Side chains at the interface of a minibinder and a SLAP domain-containing protein

The surface covered here, on a SLAP domain-containing protein from Ornithinibacillus, runs from short helical stretches across neighbouring strands to a loop, and mixes hydrophobic side chains with charged ones. An 87-residue minibinder meets it mainly with its third and fourth helices. All structures and binding changes are computed, with outcomes reflecting how a model rates each predicted interface, and nothing is measured.

Target sequence: MQQLQFESAWDKTIANDDREHIIQVFNKNMDLYHQSQGISFTSLRYAKNHKDDLLVIAIVHNTTNEPFIFKDQMVSYTVNHELIGEYSFSISVDHLPPKTSMPWTFIYPKGTYSLEVNKLGVLKLED

Starting binder: MSFKELVEADFEEVPKELQEKYKKKFPNPEESLLFEDGNVYIKYDGKVYSAPYEKLSKKDKERLWDLAEKNQGAYFDFLRFLEELNQ

Predicted structure:
């Protein structure tokens, strides 16, 4: 059965109401996790920070029976099927365990994404 | 930038009678951020401090962004808070 984990820095700093929101989003999609095997994402929020980076916060899902090492992985972000940005990410955990979901912030630095971001989009792991 | 520098700039100590109320809301017993009702709350050195976000200087808003970035869960909370302010 798929489980939700919070990385320790997330776990120590997230407010209770926001934790419960993420749990609710995760639980609503429980039936979907067994339908595919791989790495996928459920987007939660996007924003621009004070440095004009694009922040996309999502739950990362490993729906396989194997640990996944999320290191130097190309992740695309699309809105209405238009590519907004692509960037290589490493998550600071050793691995994403089998059948495990984890929230994470994907930061697209200034200059690496389209300037016209106005809706929550979709993240995808690129081969 | 440290929590101390931010607290000393534009923040005021929350009234003594409200301190325990706000301390219970923080996820981290040491130093942490909380965002609620247009206000930024900082727990530092056993006390809670607050400031209205909209009244913070540009410099202090940038300091706040840097602190939130270092505290992953606080970053998620901050982004939710900013969305609420723009509604």
């Amino acid at each position: 059965m798929q489980q939700l984990q919070f990385e320790s820095a997330w776990d120590k700093t997230i407010a209770n109401d926001d934790r419960e929101h993420i749990i609710q989003v995760f639980n609503k999609n429980m039936d979907l996790y067994h339908q595919s095997q791989g790495i996928s994402f459920t987007s939660l929020r996007y924003a621009k920070n004070h440095k004009d980076d694009l922040l996309v916060i999502a739950i990362v899902h490993n729906t396989t029976n194997e640990p996944f090492i999320f290191k130097d992985q190309m992740v695309s972000y699309t809105v209405n099927h238009e590519l907004i940005g692509e960037y290589s990410f490493s998550i600071s955990v050793d691995h994403l365990p089998p059948k495990t979901s984890m929230p994470w912030t994907f930061i697209y630095p200034k200059g690496t994404y389209s300037l016209e971001v106005n809706k929550l989009g979709v993240l995808k792991l690129e081969d | 930038m440290s929590f101390k520098e931010l607290v000393e700039a534009d923040f005021e100590e929350v009234p003594k009678e409200l301190q325990e109320k706000y301390k219970k809301k923080f996820p981290n017993p040491e130093e942490s951020l909380l965002f609620e009702d247009g206000n930024v709350y900082i727990k530092y050195d056993g006390k809670v401090y607050s400031a209205p976000y909209e009244k913070l200087s540009k410099k202090d808003k940038e300091r706040l962004w840097d602190l939130a970035e270092k505290n992953q869960g606080a970053y998620f909370d901050f982004l939710r808070f900013l969305e609420e302010l723009n509604q």

Mutations are always in the binder. Each variant is built on and compared with the reference, meaning the best design so far, which is initially the starting binder.

The first variant combines P27I and A74I. Pro27 sits in a loop against target Thr13, and Ala74, in helix 4, hydrogen-bonds to that threonine through its backbone. Predicted affinity is about the same, so the reference stays. Ile27 lies against target Asn16 instead, while Ile74 keeps the backbone bond and adds packing on Thr13. The extra hydrophobic bulk seems to be accommodated without any net benefit.

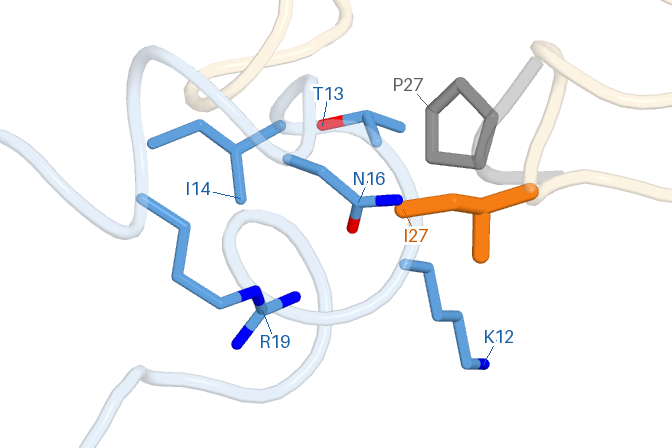
P27I near target Thr13, Ile14 and Asn16, with the old side chain gray, the new one orange and target residues blue. In every panel, a dashed line is a polar contact in that particular model; only those that persist from model to model count as bonds in the text.

Y75D and F76R change neighbours in helix 4. Tyr75 hydrogen-bonds to target Asn49 and rests on Leu55, while Phe76 occupies a pocket formed by target Trp10, Asp18, Ile22, Leu44, Arg45 and Ile57. The modelled interaction gets weaker, and the binder has no reliable placement. Putting a charge into that largely hydrophobic pocket is a plausible cause, though the two mutations cannot be separated.

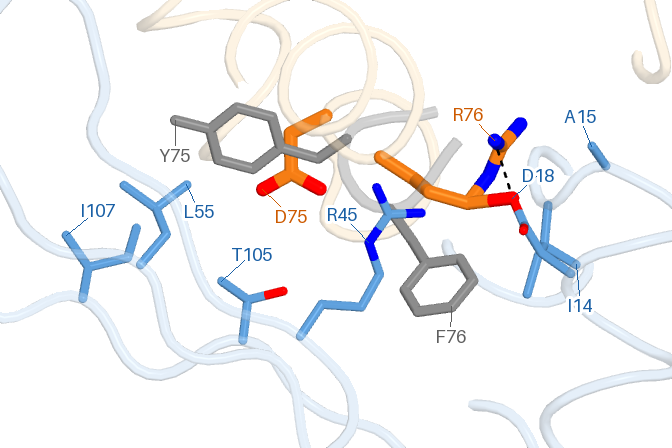
F76R and Y75D with target Asp18, Arg45, Leu55 and Thr105.

R80E reverses a charge in helix 4, where Arg80 forms a salt bridge with target Asp18 and lies against target Arg45. Predicted affinity is lower. The model gives no trustworthy arrangement to inspect, but glutamate cannot pair with Asp18, so losing that bridge probably matters.

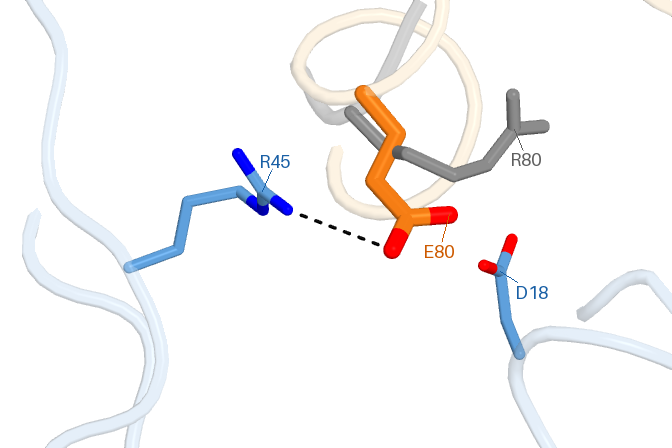
R80E beside target Asp18 and Arg45.

Next come E69D and Q72L. Glu69, in helix 3, makes a salt bridge with target Lys51. Gln72, in the loop that follows, touches target Ala9 and Trp10 and hydrogen-bonds to the latter. The pair weakens the modelled interaction and leaves the docking uncertain. Aspartate has less reach than glutamate, and leucine has no polar tip, so either could be responsible.

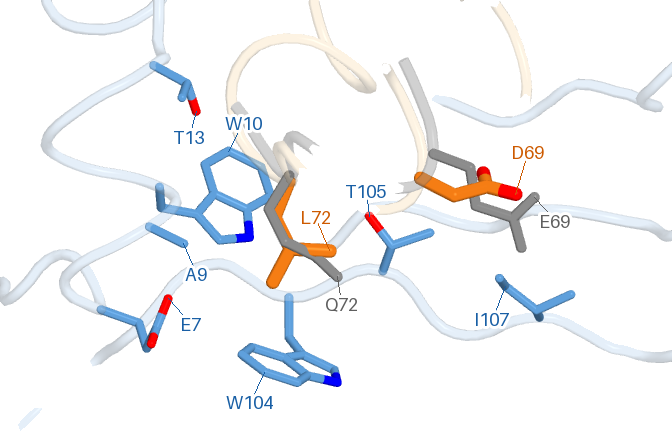
Q72L and E69D with target Ala9, Trp10, Thr13 and Thr105.

L79I swaps one isomer for another in helix 4. Leu79 rests on Ala47, Leu55 and Ile57 of the target's strands. The modelled interaction gets stronger, and this variant becomes the reference. Ile79 keeps those partners and also reaches target Arg45, although binder Ala74 loses its backbone bond to Thr13. Branching closer to the backbone may simply fit this patch more snugly.

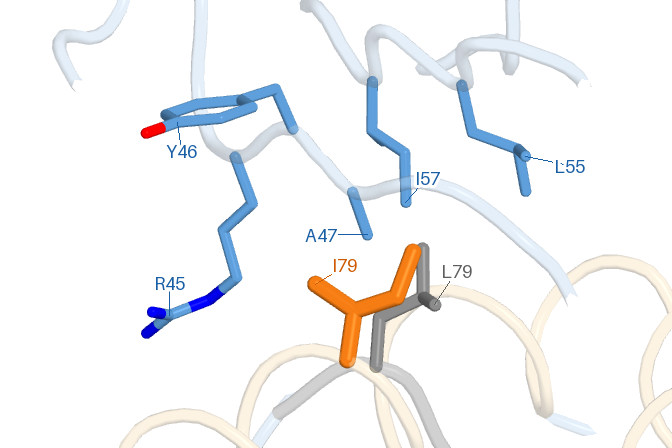
L79I against target Arg45, Ala47, Leu55 and Ile57.

P27A returns to the loop proline, which now contacts both Thr13 and Ile14 of the target. With alanine, predicted affinity is lower. Ala27 only grazes target Asp11 and Ile14, and a hydrogen bond regained between binder Gln72 and target Trp10 does not compensate. Since isoleucine was tolerated here alongside A74I, the position may need some bulk more than it needs proline itself.

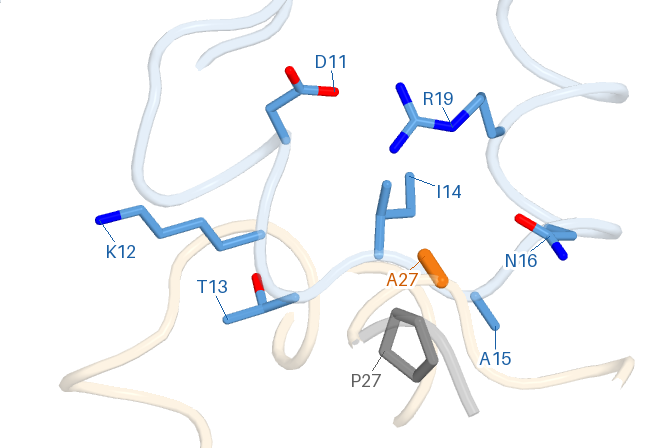
P27A near target Asp11, Thr13 and Ile14.

W65Q is paired with A74H. Trp65, in helix 3, lies against target Asn49 and His50, whereas Ala74 has only a glancing contact with target Thr13. The modelled interaction gets much weaker, with no dependable binding geometry. Removing the broad indole ring is a likely cost, but histidine might also crowd position 74.

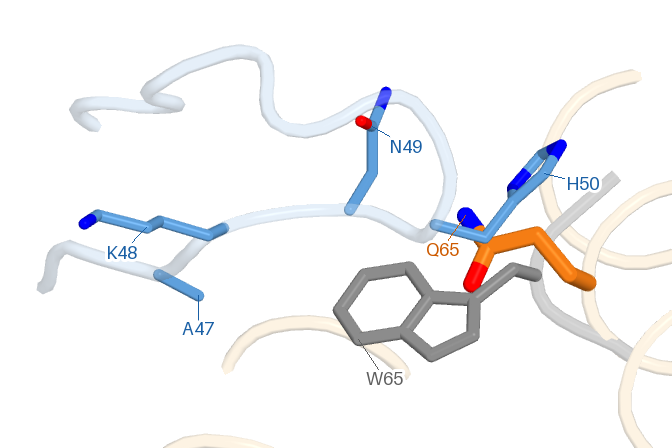
W65Q with target Lys48, Asn49 and His50.

F76W and R80G both fall in helix 4. Phe76 sits in its pocket, now touching target His21 as well, and Arg80 bridges to target Asp18. Predicted affinity drops sharply, and the model cannot settle on a placement. Tryptophan may be too large for the pocket, while glycine removes the salt bridge and tends to destabilize helices. The blame could lie with either or both.

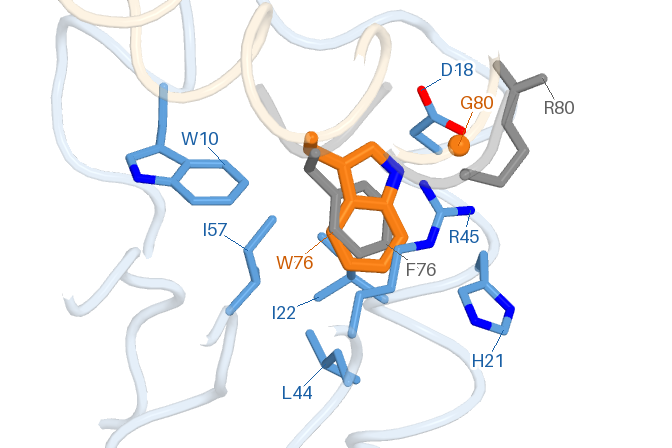
F76W and R80G with target Trp10, Asp18, Ile22, Arg45 and Ile57.

F76Y adds just a hydroxyl to the ring lying among target Trp10, His21, Ile22, Leu44 and Ile57. The result is a weaker modelled interaction. Tyr76 keeps most of the packing and even hydrogen-bonds to target His21 and Arg45. Those bonds perhaps fail to repay the cost of burying a polar group, a reminder that more hydrogen bonds need not mean a better interface.

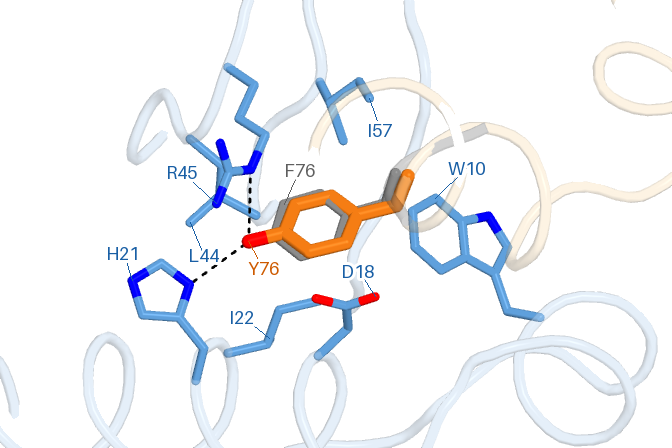
F76Y among target Trp10, His21, Ile22, Arg45 and Ile57.

W65Q appears again, this time with I79Y. Trp65 covers target Asn49 and His50, and Ile79 contacts target Arg45, Ala47, Leu55 and Ile57. Predicted affinity is far lower, and no convincing complex emerges. Tyrosine could overfill the space at 79, but both variants containing W65Q fall steeply, so that mutation may be enough to explain it.

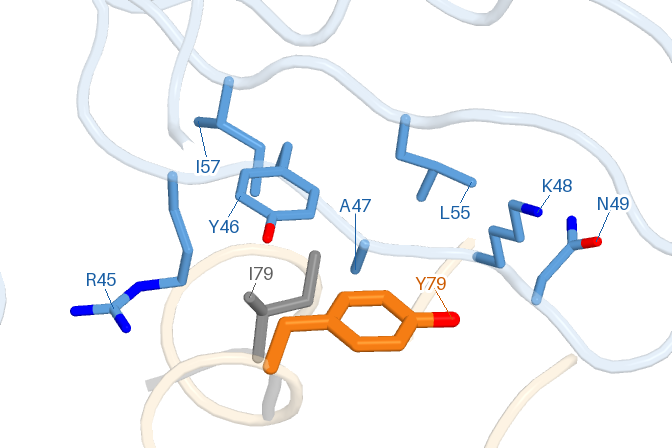
I79Y with target Arg45, Ala47, Leu55 and Ile57.

E62D and E83L alter acidic residues in different helices. Glu62, in helix 3, touches target His50, and Glu83, in helix 4, packs against target Arg45 and forms a salt bridge with it. Together they lower predicted affinity. Asp62 still reaches His50, but Leu83 has no lasting contact with the target. Elsewhere, binder Glu69 gains a hydrogen bond to target Asn49, Tyr75 touches Thr105, and the Phe76 backbone bonds to Arg45. The lost salt bridge is the likelier cause, although it is not isolated here.

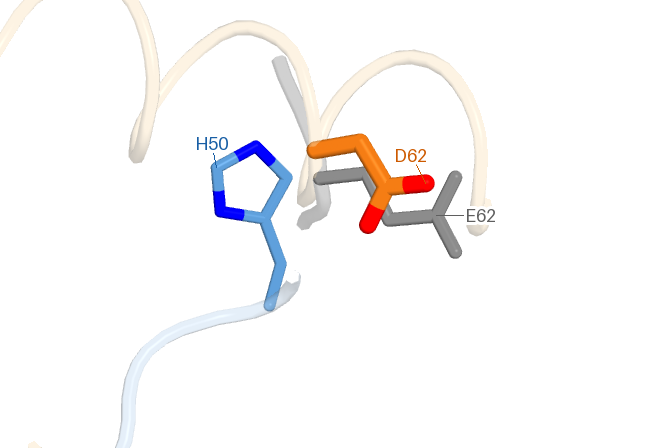
E62D beside target His50.

W65I changes only the tryptophan that lies on target Asn49 and His50. The modelled interaction becomes much weaker, and the binder's position is uncertain. This time the loss belongs to position 65 alone. Hydrophobicity evidently is not enough, and together with the glutamine variants this suggests that the site favors a wide, flat ring.

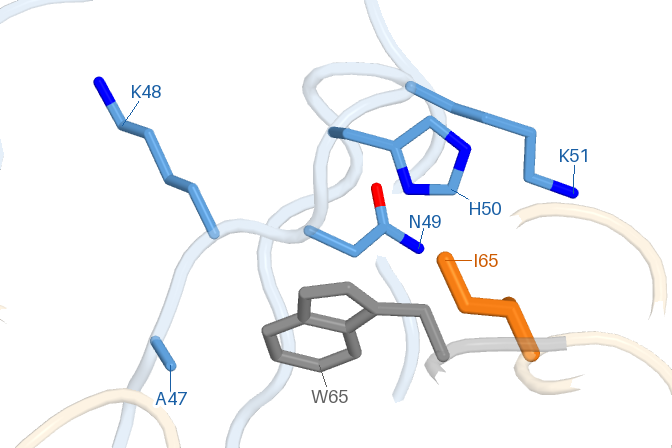
W65I with target Asn49, His50 and Lys51.

E62Y comes with F76W, enlarging both the glutamate on target His50 and the phenylalanine in the pocket by target Trp10 and Ile22. Predicted affinity falls a long way, with no reliable pose to examine. Both variants carrying Trp76 fare badly, which fits a pocket of limited size, but each has a second mutation that could contribute.

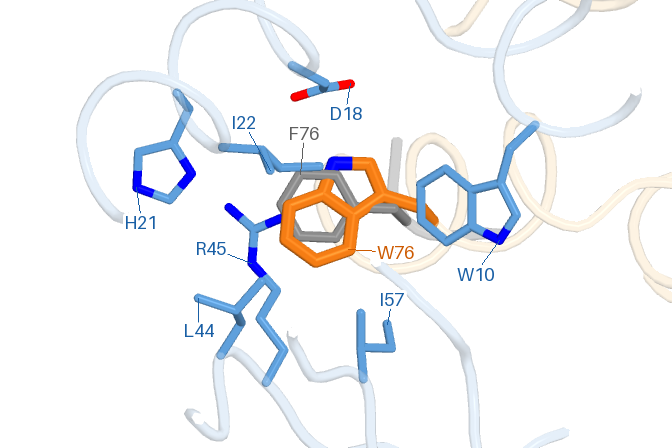
F76W among target Trp10, His21, Ile22, Leu44 and Ile57.

D37N and Q72K are both in loops. Asp37 has no persistent target contact, and Gln72 currently rests on target Trp10. Predicted affinity is higher, so both mutations pass into the reference. Asn37 stays off the interface, while Lys72 packs on target Ala9 as well as Trp10. Binder Asn71 and Ala74 gain backbone hydrogen bonds with target Thr13, and Ile79 loses touch with target Leu55. Lysine's long chain and charged tip may seat the loop better, though D37N could share the credit.

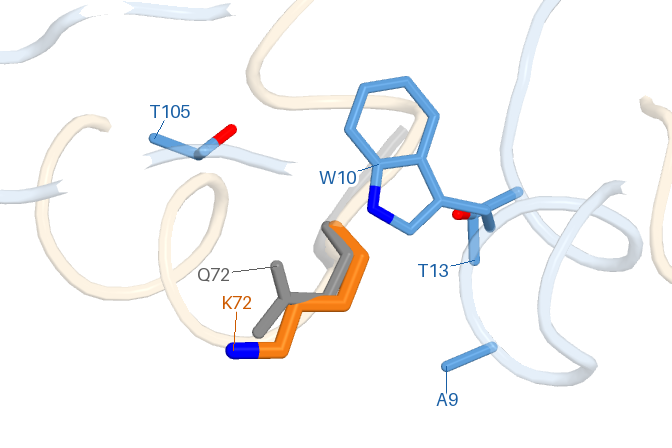
Q72K with target Ala9, Trp10 and Thr13.

E83F puts an aromatic ring in place of the glutamate that pairs with target Arg45. The modelled interaction gets far weaker. Phe83 finds no steady partner, and the interface shifts. Binder Glu62 leaves target His50, Asn71 loses its bond to Thr13, and Asp77 leaves Ile14. New contacts from binder Pro29 to target Lys12, the Phe76 backbone to Arg45, and Ile79 to Leu55 do not make up for it. As with leucine, the inference is that a hydrophobic group cannot replace this charge pair.

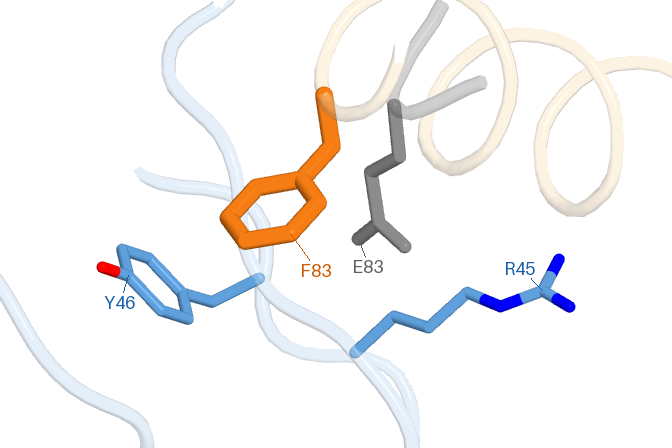
E83F near target Arg45 and Tyr46.

R80S shortens the arginine that bridges to target Asp18 and lies along target Arg45. Predicted affinity is much lower, and the docking becomes unreliable. Serine brings no negative charge, so repulsion is not needed to explain a loss here. What the glutamate, glycine and serine variants all lack is arginine's long, positively charged side chain.

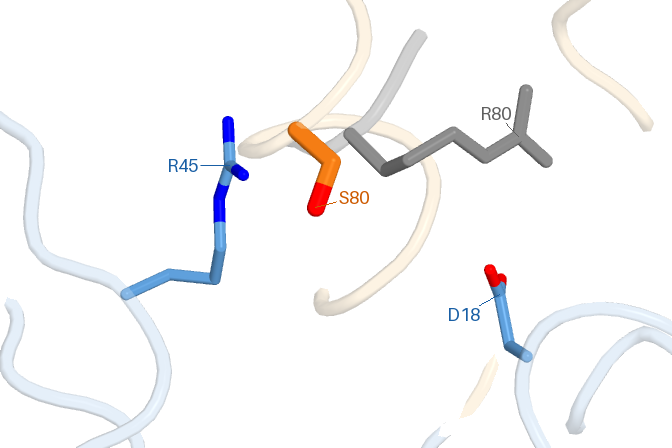
R80S beside target Asp18 and Arg45.

K43L lies in the binder's second strand, where Lys43 makes no consistent contact with the target. The modelled interaction strengthens, and the reference takes on Leu43. The leucine does not engage the target either, so the contacts offer no explanation. An effect on the binder's own fold is possible.

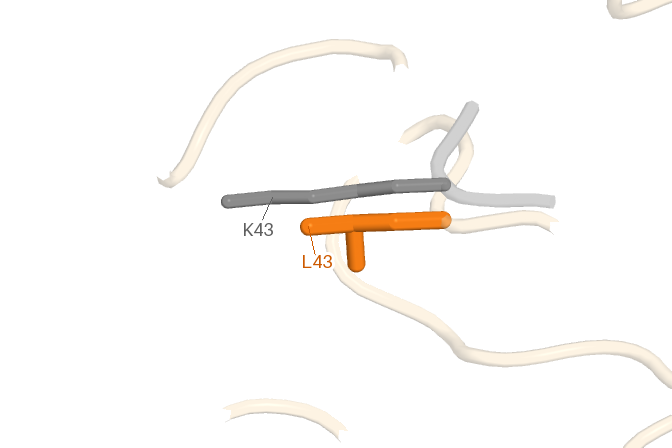
K43L, with no target residue close enough to be drawn.

K70E and Y75E introduce two glutamates. Lys70, in helix 3, has no stable target contact, and Tyr75 rests on target Leu55 and Thr105. Predicted affinity rises, and both are carried forward. Glu70 remains off the interface, while Glu75 keeps the Leu55 contact and hydrogen-bonds to Thr105. Binder Glu69 gains a bond to target Asn49, and Ala74 loses its backbone bond to Thr13. Glutamate may suit 75 by offering both a short nonpolar stretch and a polar tip, though K70E may contribute. Its acceptance also makes Arg76 the stronger suspect in the earlier Y75D and F76R pair, without clearing the shorter aspartate.

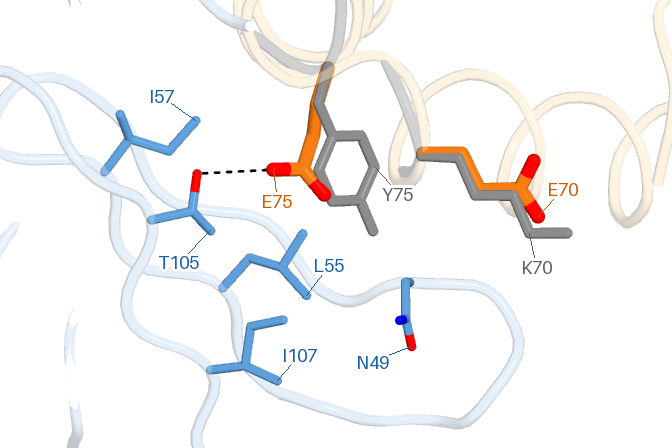
Y75E and K70E with target Asn49, Leu55 and Thr105.

F76M offers a flexible side chain to the pocket where Phe76 touches target Trp10, Asp18, Ile22, Leu44, Arg45 and Ile57. The modelled interaction gets weaker, and the reference keeps phenylalanine. Met76 holds most of those partners but misses Leu44. Binder Pro27 and Asp77 lose packing on target Ile14, and Asn71 on Thr13, while Ala74 and Asp77 gain backbone bonds to Thr13 and Asp18 respectively. Methionine probably fills the pocket less completely than a rigid ring.

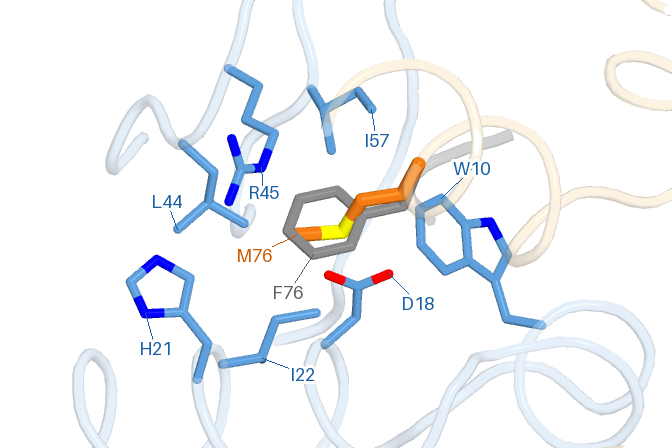
F76M among target Trp10, Ile22, Leu44, Arg45 and Ile57.

The best design overall carries D37N, K43L, K70E, Q72K, Y75E and L79I. Its predicted affinity is far higher than that of the starting binder, and its interface is modelled with confidence.

Final binder: MSFKELVEADFEEVPKELQEKYKKKFPNPEESLLFENGNVYILYDGKVYSAPYEKLSKKDKERLWDLAEENKGAEFDFIRFLEELNQ

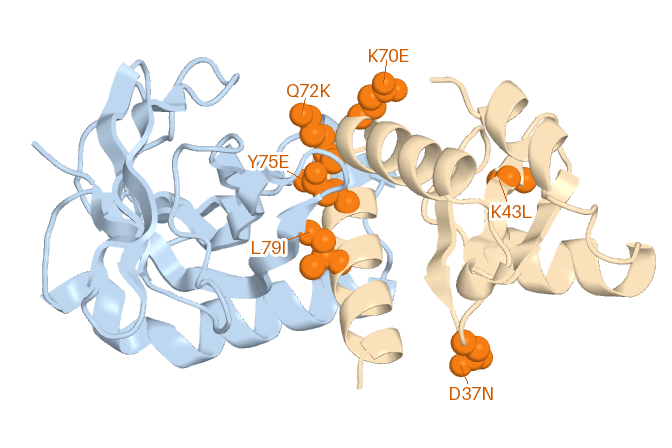
The whole final complex, with the target pale blue, the binder pale orange and side chains that differ from the start as orange spheres.

For this target, the predictions favor a closely fitted hydrophobic centre on helix 4. That means phenylalanine at binder position 76, in the pocket lined by target Trp10, Ile22, Leu44 and Ile57, and isoleucine at 79, over target Ala47 and Ile57. Beside this centre they favor complementary charges, with binder Arg80 facing target Asp18 and binder Glu83 facing target Arg45. Helix 3 does best with tryptophan at 65 against target Asn49 and His50.

Around the edges, the favored design keeps Pro27 on target Thr13 and Ile14, and uses the backbones of binder Asn71 and Gly73 to bond to Thr13. Long side chains with polar tips appear to suit 72 and 75, with lysine on target Trp10 and glutamate reaching target Thr105, although each arrived with a second mutation. The changes that the predictions disfavor are a larger, more polar or more flexible residue at 76, loss of the ring at 65, shrinking 27 to alanine, and giving up either salt bridge at 80 or 83.